A helical surface that mixes small and aliphatic side chains with histidines and charged groups poses a double problem: a binder must cover the nonpolar patches closely without stranding polar atoms that water would otherwise satisfy. The surface here belonged to a DUF6415 family natural product biosynthesis protein from Streptomyces decoyicus, and the binder was a nanobody of 116 residues. All structures were computed rather than measured, as was every judgment that a change raised, lowered or preserved binding.

Target sequence: MDTERAQLTAAEDAPPIDTATIEATIAQAVRAGNRPAVTGELVDLHTLLCGHIALLIPPVRTAAELLWRGGHEWHRQTARLDGIERQVAHGLGDSDFSGIVQVQLLARDCRWLLDECTTRVIR

Starting nanobody: QVQLVESGGGLVRTGGSLRLSCAASGSNLRNWLRKWYRQAPGLQREWIATITSGGVTGYASSVEGRFTGSRENEETVYLYLNNLEPEDTAVYYCEVIVYPPLRTYWGQGTQVTVSS

Modelled complex:
Amino acid sequence: MDTERAQLTAAEDAPPIDTATIEATIAQAVRAGNRPAVTGELVDLHTLLCGHIALLIPPVRTAAELLWRGGHEWHRQTARLDGIERQVAHGLGDSDFSGIVQVQLLARDCRWLLDECTTRVIR
Amino acid sequence: QVQLVESGGGLVRTGGSLRLSCAASGSNLRNWLRKWYRQAPGLQREWIATITSGGVTGYASSVEGRFTGSRENEETVYLYLNNLEPEDTAVYYCEVIVYPPLRTYWGQGTQVTVSS
């Protein structure tokens, strides 16, 4: 009982995660490939996804640090997190097609991060 | 709430270098993502660099190898412009993305002019 309350107190410095808003952005990004996209929509989606990812990376990276360093799972988590950060830094590219691809890749990254946060980190 | 100031622009000769600075201040500086854009007269704004909260950088192909971004701290990032050409003449803008809530802010821009 006391351990649970101490852990909750230790986590209060982290910003709250608005799961519903993040899931809505992911859904919008997935749907962008199914209809004609206006140019501003892809830029807006890219911006939103990058913001969500920036919020989600720190708690997932902190949870990965609890794994045994040098183990297979630590390497998998760390490599995925590093790859996501590089993908955020990459940008949209030069065409509507490359923009759609980048937005959908970021949606996949965002989904993975959100699942990690809700199943492993928050506990 | 968030205030952004770009600085470091100026007049420089072809082949010269400049350091641009983007300083952000505000109450919610956690999880900041910084982007650099530029806009030459008569052209659309062009993304040129991104610097993540973890200090990871990405560059547009037009500037890769010549421009280097770095993060000094949570408030300040730099963009080092090397081997400048007249085609690099533009107003350079910094964008910050803050969360939560998700908002973006732009600075006023700093002019870079490269003479032959």

Residues are numbered sequentially along each chain, not by an antibody scheme. In the starting model, the nanobody's CDR1 loop lay against target C50, A54 and V88, CDR2 covered target E85, R86 and A89, and CDR3 reached target P15, L48, G51 and L55. Each variant was made from, and compared with, the best design so far, called the template.

The first variant combined L33→Y in CDR1, G54→L in CDR2 and Y99→T in CDR3. L33 had rested against target C50 and V88, the backbone of G54 had hydrogen-bonded to target E85, and Y99 had covered target G51 and L55. Owing to these swaps, the predicted complex weakened greatly, and the template was kept. No binding arrangement could be modelled reliably. Added bulk at 33 or 54 may have crowded the helices, but the three effects could not be separated.

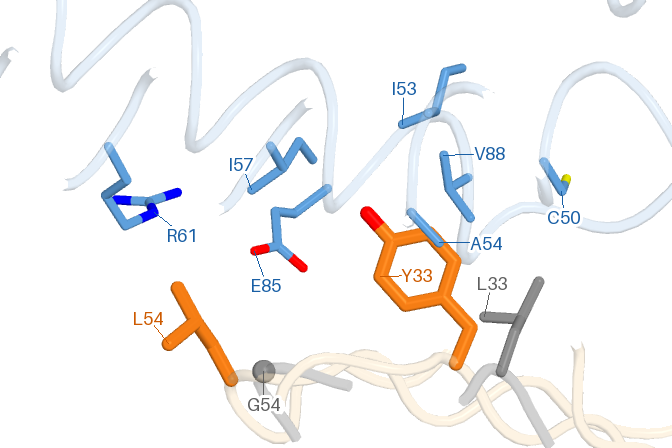
L33→Y and G54→L are shown near target C50, A54, E85 and V88, with old side chains gray, new ones orange and target residues blue. Throughout, dashed lines are the polar contacts of just the one model drawn; the discussion ignores those that don't recur across predictions.

Next came Y59→V in CDR2 with V98→A and P100→V in CDR3. Of the old residues, only P100 had held a steady contact, with target P15. When the binder took on these swaps, its predicted engagement was enhanced, and the variant became the template. V59 grazed target D94, V100 grazed target P16, and A98 made no lasting contact, while binder N31 gained a contact with target P58. Such light touches hardly explained the gain. The loops may have settled differently, and no single swap could be credited.

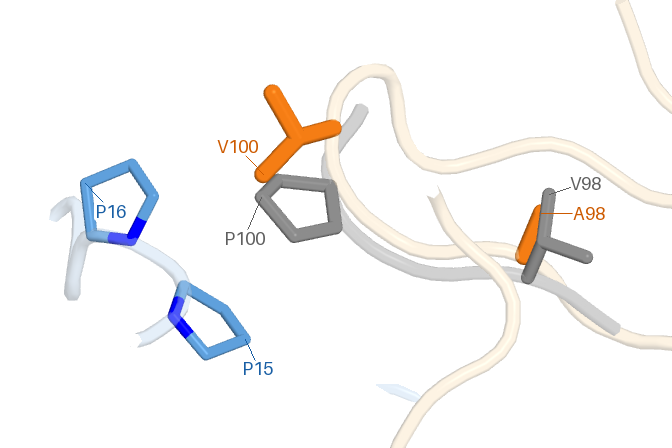
P100→V and V98→A are shown with target P15 and P16.

G54→S put a small polar side chain on the CDR2 glycine whose backbone bonded to target E85. This variant was predicted to come out about level with the template and was not kept. S54 also hydrogen-bonded to target E85, and binder N28 gained a bond to the backbone of target D13. A hydroxyl suits a neighboring carboxylate, so serine probably offered an equivalent way to satisfy it.

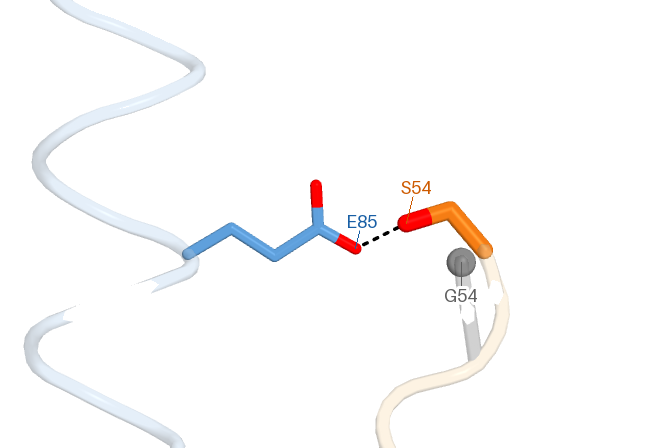
G54→S is shown beside target E85.

Another variant joined K35→S in CDR1 to S53→Y and V56→H in CDR2. K35 had only brushed target H46 and S53 target E85, whereas V56 had sat against target E85 and R86. The computed verdict was strongly destabilizing for binding, and the template stood. The model gave no dependable placement. Two new rings in a loop so near the helix could have obstructed it, though the loss of the lysine might also have mattered.

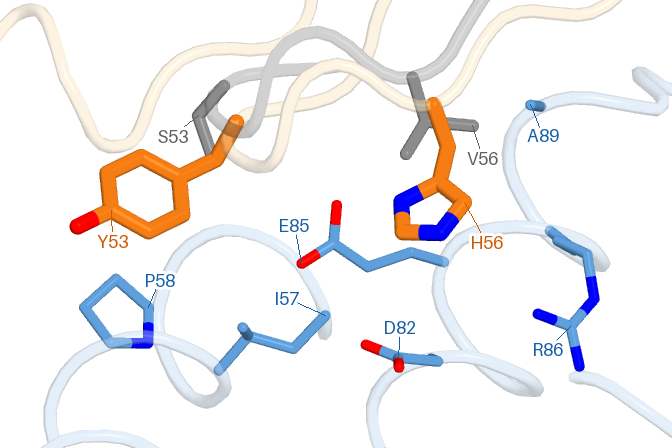
V56→H and S53→Y are shown with target residues including E85, R86 and A89.

L33→G and K35→R in CDR1 were then paired with G58→Q in CDR2. In the template, L33 touched target C50, A54 and V88, while K35 lay at the edge of target H46 and G58 at the edge of target A89. With these swaps the complex was predicted to weaken severely, so they were dropped. Its geometry became uncertain. Removing leucine plausibly left a nonpolar patch uncovered, but either of the enlarged residues could have contributed.

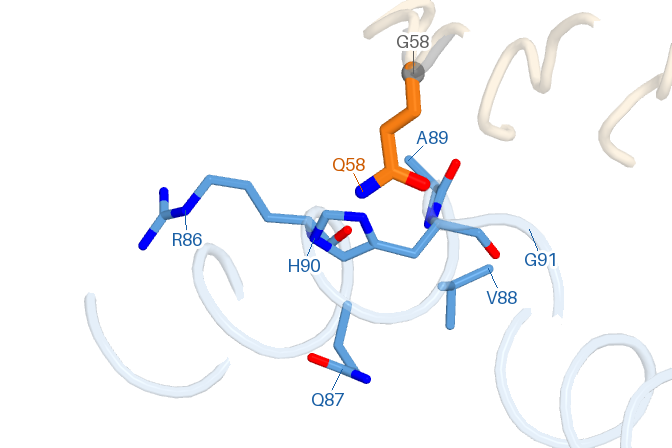
G58→Q is shown near target R86 through G91, with the variant overlaid on the template's pose.

R30→K exchanged one long cation for another in CDR1, where the arginine by now only skimmed target D13 and A14. With lysine, engagement was expected to be preserved, and the template was unchanged. K30 found no steady partner. The arginine's faint contacts had apparently been worth little.

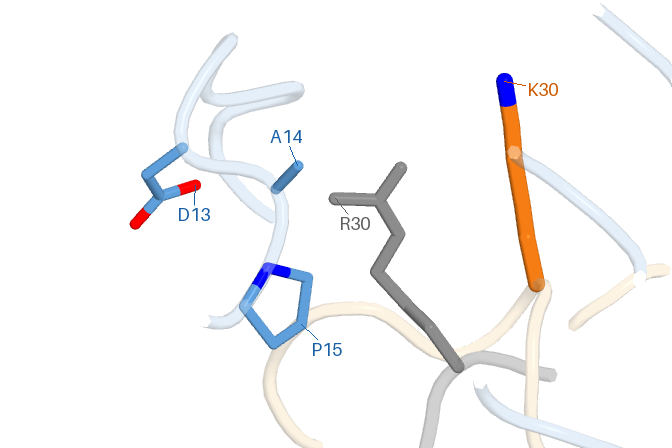
R30→K is shown near target D13, A14 and P15.

T52→S removed a methyl group from a CDR2 residue that both hydrogen-bonded to target E85 and pressed against it. The variant fell far behind the template in the prediction and was discarded. No trustworthy complex emerged, even though serine retained a hydroxyl. Threonine's branch probably mattered, either by filling space against the glutamate or by holding the hydroxyl in a useful orientation.

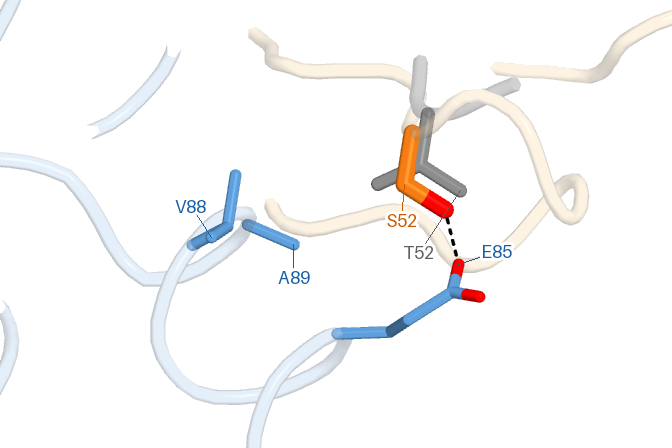
T52→S is shown with target E85, V88 and A89.

The following variant carried L33→M, G54→Y and V56→H. These replaced the leucine on target C50, A54 and V88, the glycine bonded to target E85, and the valine on target E85 and R86. The set was computed to be highly destabilizing and was not adopted. The nanobody could not be placed with confidence. Methionine kept the nonpolar character at 33, so crowding by the CDR2 rings was a reasonable suspicion, though the change of shape at 33 could not be excluded.

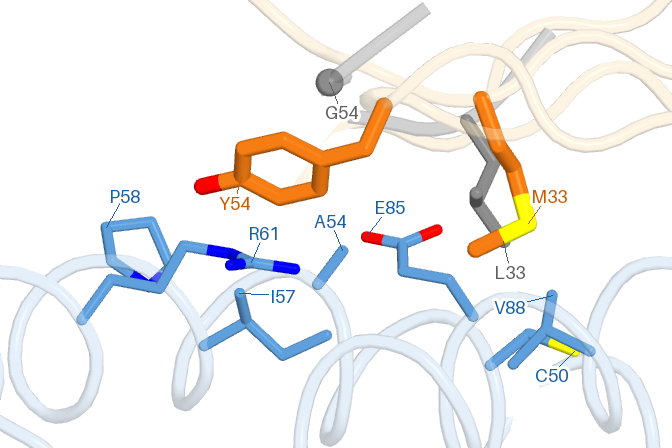
L33→M and G54→Y are shown with target residues including C50, A54, E85 and V88.

T104→F enlarged a CDR3 residue that had made only glancing contact with target T47. Owing to this one swap, the modelled complex weakened sharply, and threonine was retained. No reliable structure was available to show why. The phenyl ring may have lacked room beside the helix or disturbed the loop, so a light contact was no guarantee of free space.

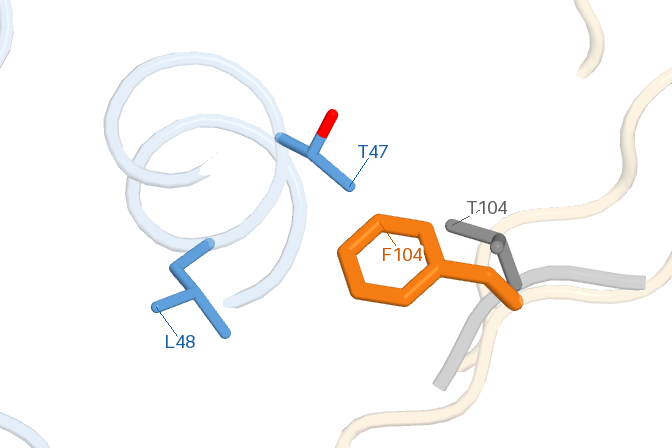
T104→F is shown near target T47 and L48, with the variant overlaid on the template's pose.

R30→N placed a short, neutral amide where the CDR1 arginine had skimmed target D13 and A14. Once the binder took on asparagine, its predicted engagement improved, and this variant became the template. N30 lay against target A54 and hydrogen-bonded to its backbone, and binder W32 gained contacts with target A54, I57 and P58. In exchange, binder N31 lost target P58 and binder Y99 lost target H52. The short amide seemed to seat CDR1 on the helix in a way that neither arginine nor lysine had.

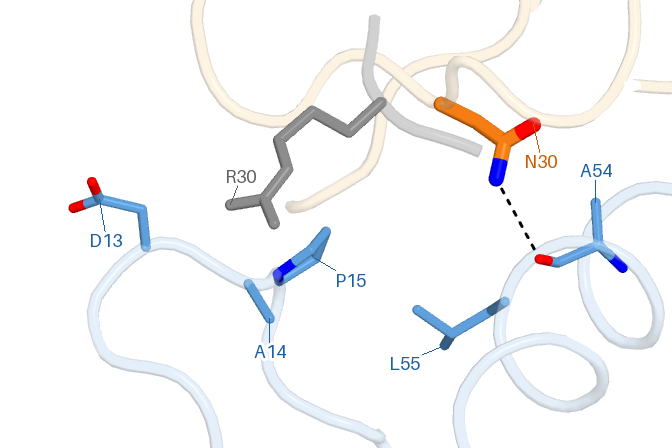
R30→N is shown with target D13, A14, P15, A54 and L55.

T52→R, V56→K and T57→M were introduced together in CDR2. T52 had bonded to target E85, V56 had rested on target E85 and R86, and T57 had just reached target A89. The variant was predicted to finish well behind the template by a wide margin and was set aside. Its position on the target was unresolved. Cations might appear suited to a glutamate, but these long chains replaced compact, branched ones, and target R86 could have repelled them. The earlier serine result made the loss of T52 a likely contributor.

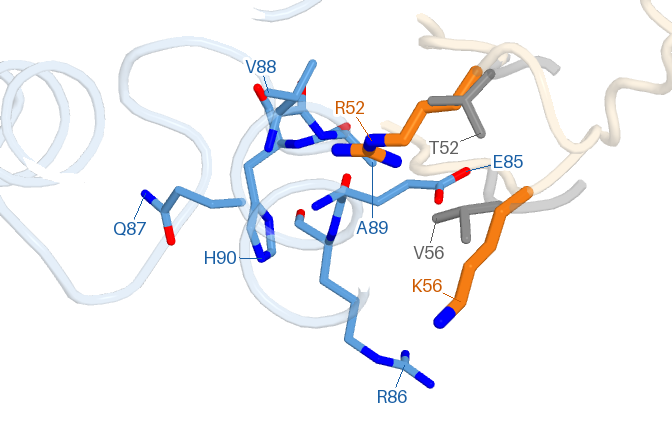
V56→K and T52→R are shown along target E85 through H90, with the variant overlaid on the template's pose.

Y99→T was then examined alone. In the current template, this CDR3 tyrosine covered target P15, G51 and L55 and hydrogen-bonded to the backbone of the latter two. The predicted verdict was neutral for binding, and tyrosine stayed. T99 kept only the contact with target L55, and binder L33 lost touch with target A54. The ring's many interactions evidently added little on balance. This pointed to L33→Y or G54→L as the trouble in the first variant, although the template had since changed.

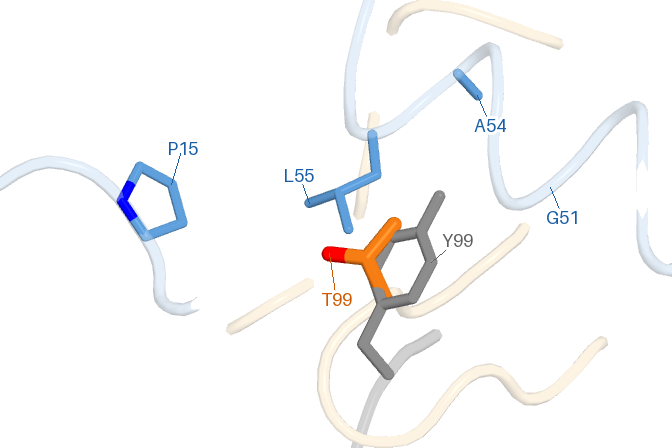
Y99→T is shown with target P15, G51, A54 and L55.

S53→G removed a CDR2 side chain that by then had no steady contact with the target. Owing to this swap, the predicted complex strengthened, and the variant became the template. G53 only brushed target E85, and binder W32 lost a contact with target V88, so the contacts did not explain the result. Glycine may have allowed a more comfortable turn between T52 and G54, both of which bonded to the target glutamate.

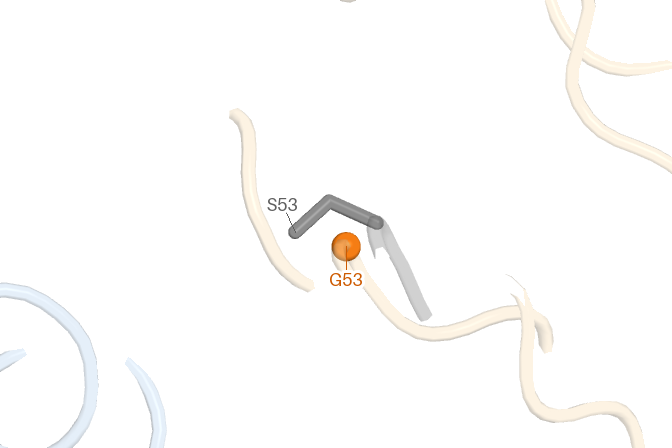
S53→G is shown, with no target residue close enough to be drawn.

S27→N altered a CDR1 residue that had no lasting partner on the target. With asparagine there, engagement was predicted to be preserved, and the swap was not carried forward. N27 likewise made no steady contact, probably because the position lay outside the interface.

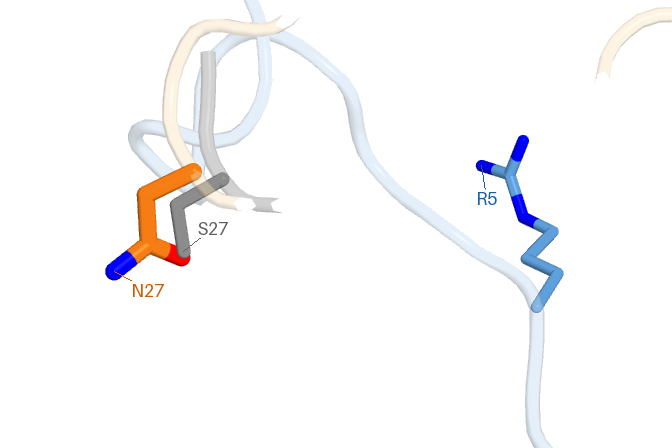
S27→N is shown with target R5.

V59→M lengthened the CDR2 side chain that grazed target D94. It came out about level with the template in the computation, and valine remained. M59 had no persistent contact. A light touch between a hydrocarbon and a carboxylate had presumably offered little to lose.

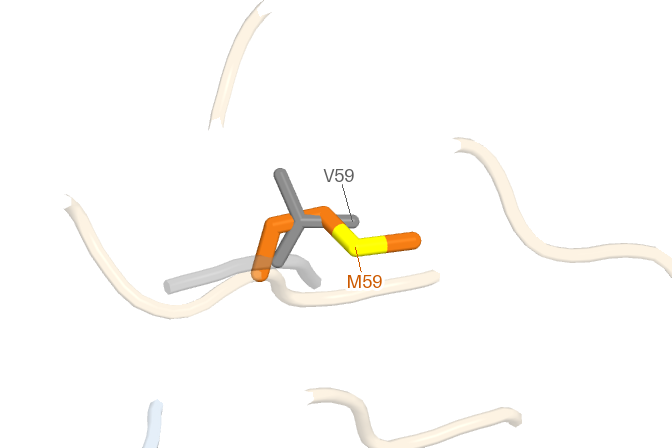
V59→M is shown, with no target residue near enough to appear.

S27→L put a nonpolar group in place of the same unengaged CDR1 serine. The change was computed to be neutral for binding, and the template was retained. L27 also failed to hold any target residue. Similar results for serine, asparagine and leucine suggested that binding was indifferent to this position.

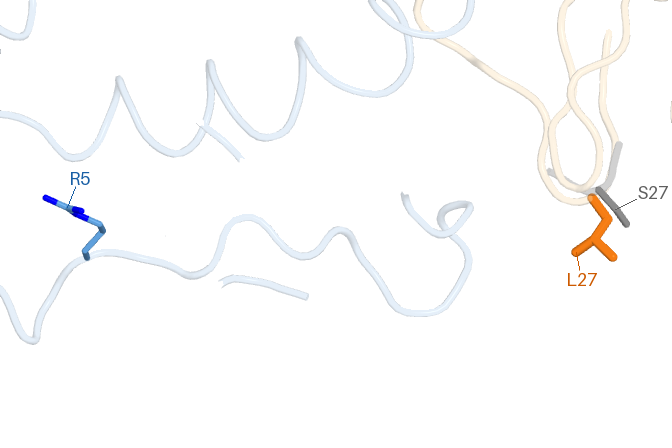
S27→L is shown with target R5.

A further variant combined V56→R and G58→I in CDR2 with L102→S in CDR3. V56 had lain on target E85 and R86, G58 had bordered target A89, and L102 had covered target L48 and G51. Owing to these swaps, the complex was predicted to weaken greatly, and they were rejected. No credible arrangement was obtained. Crowding in CDR2, repulsion from target R86 and the loss of leucine's nonpolar cover were all possible causes, and none was isolated.

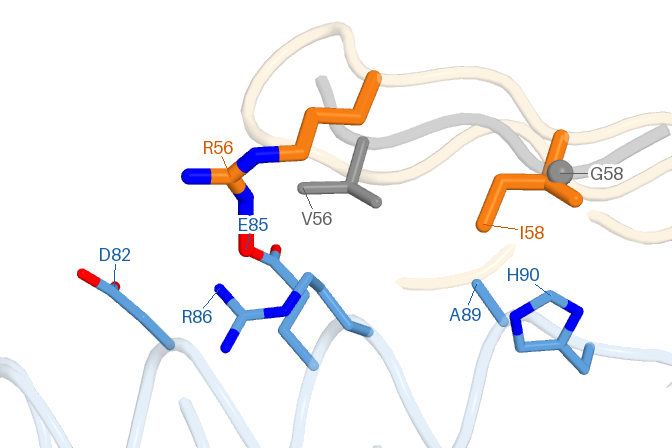
V56→R and G58→I are shown with target D82, E85, R86, A89 and H90.

The best design overall was the template carrying R30→N, S53→G, Y59→V, V98→A and P100→V. It was predicted to bind far better than the starting nanobody, and its interface was modelled with confidence.

Final nanobody: QVQLVESGGGLVRTGGSLRLSCAASGSNLNNWLRKWYRQAPGLQREWIATITGGGVTGVASSVEGRFTGSRENEETVYLYLNNLEPEDTAVYYCEVIAYVPLRTYWGQGTQVTVSS

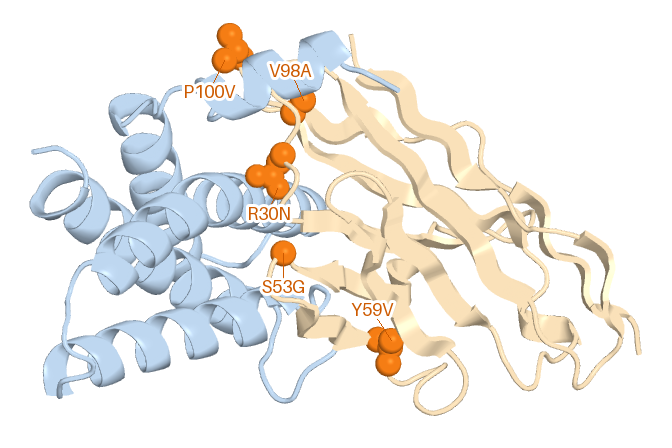
The whole final complex is shown with the target pale blue, the binder pale orange and the side chains that differ from the start as orange spheres.

For this target, the predictions favored a compact CDR2 fitted around target E85. Threonine at binder position 52 was the clearest requirement, since even serine was not tolerated. Glycine was preferred at 53, and glycine or serine served at 54. In CDR1, they favored a short amide at 30, bonded to the backbone of target A54, with W32 lying across target A54, I57, P58 and E85.

Nonpolar contacts came from binder L33 on target C50, A54 and V88, from V56 on target E85 and R86, and from L102 on target L48 and G51. These aliphatic residues appeared worth keeping, although each was changed only alongside others. Binder W47 near target H90, T50 on target A89, S61 bonded to target D94 and I97 on target G51 also contributed to the modelled interface but were never varied. Position 27 accepted polar and nonpolar residues, 59 accepted valine or methionine, and 99 accepted threonine despite the contacts lost. The predictions argued against phenylalanine at 104 and against combinations that brought rings or long side chains into the stretch of CDR2 from 52 to 58, even when their charge seemed to complement the target glutamate.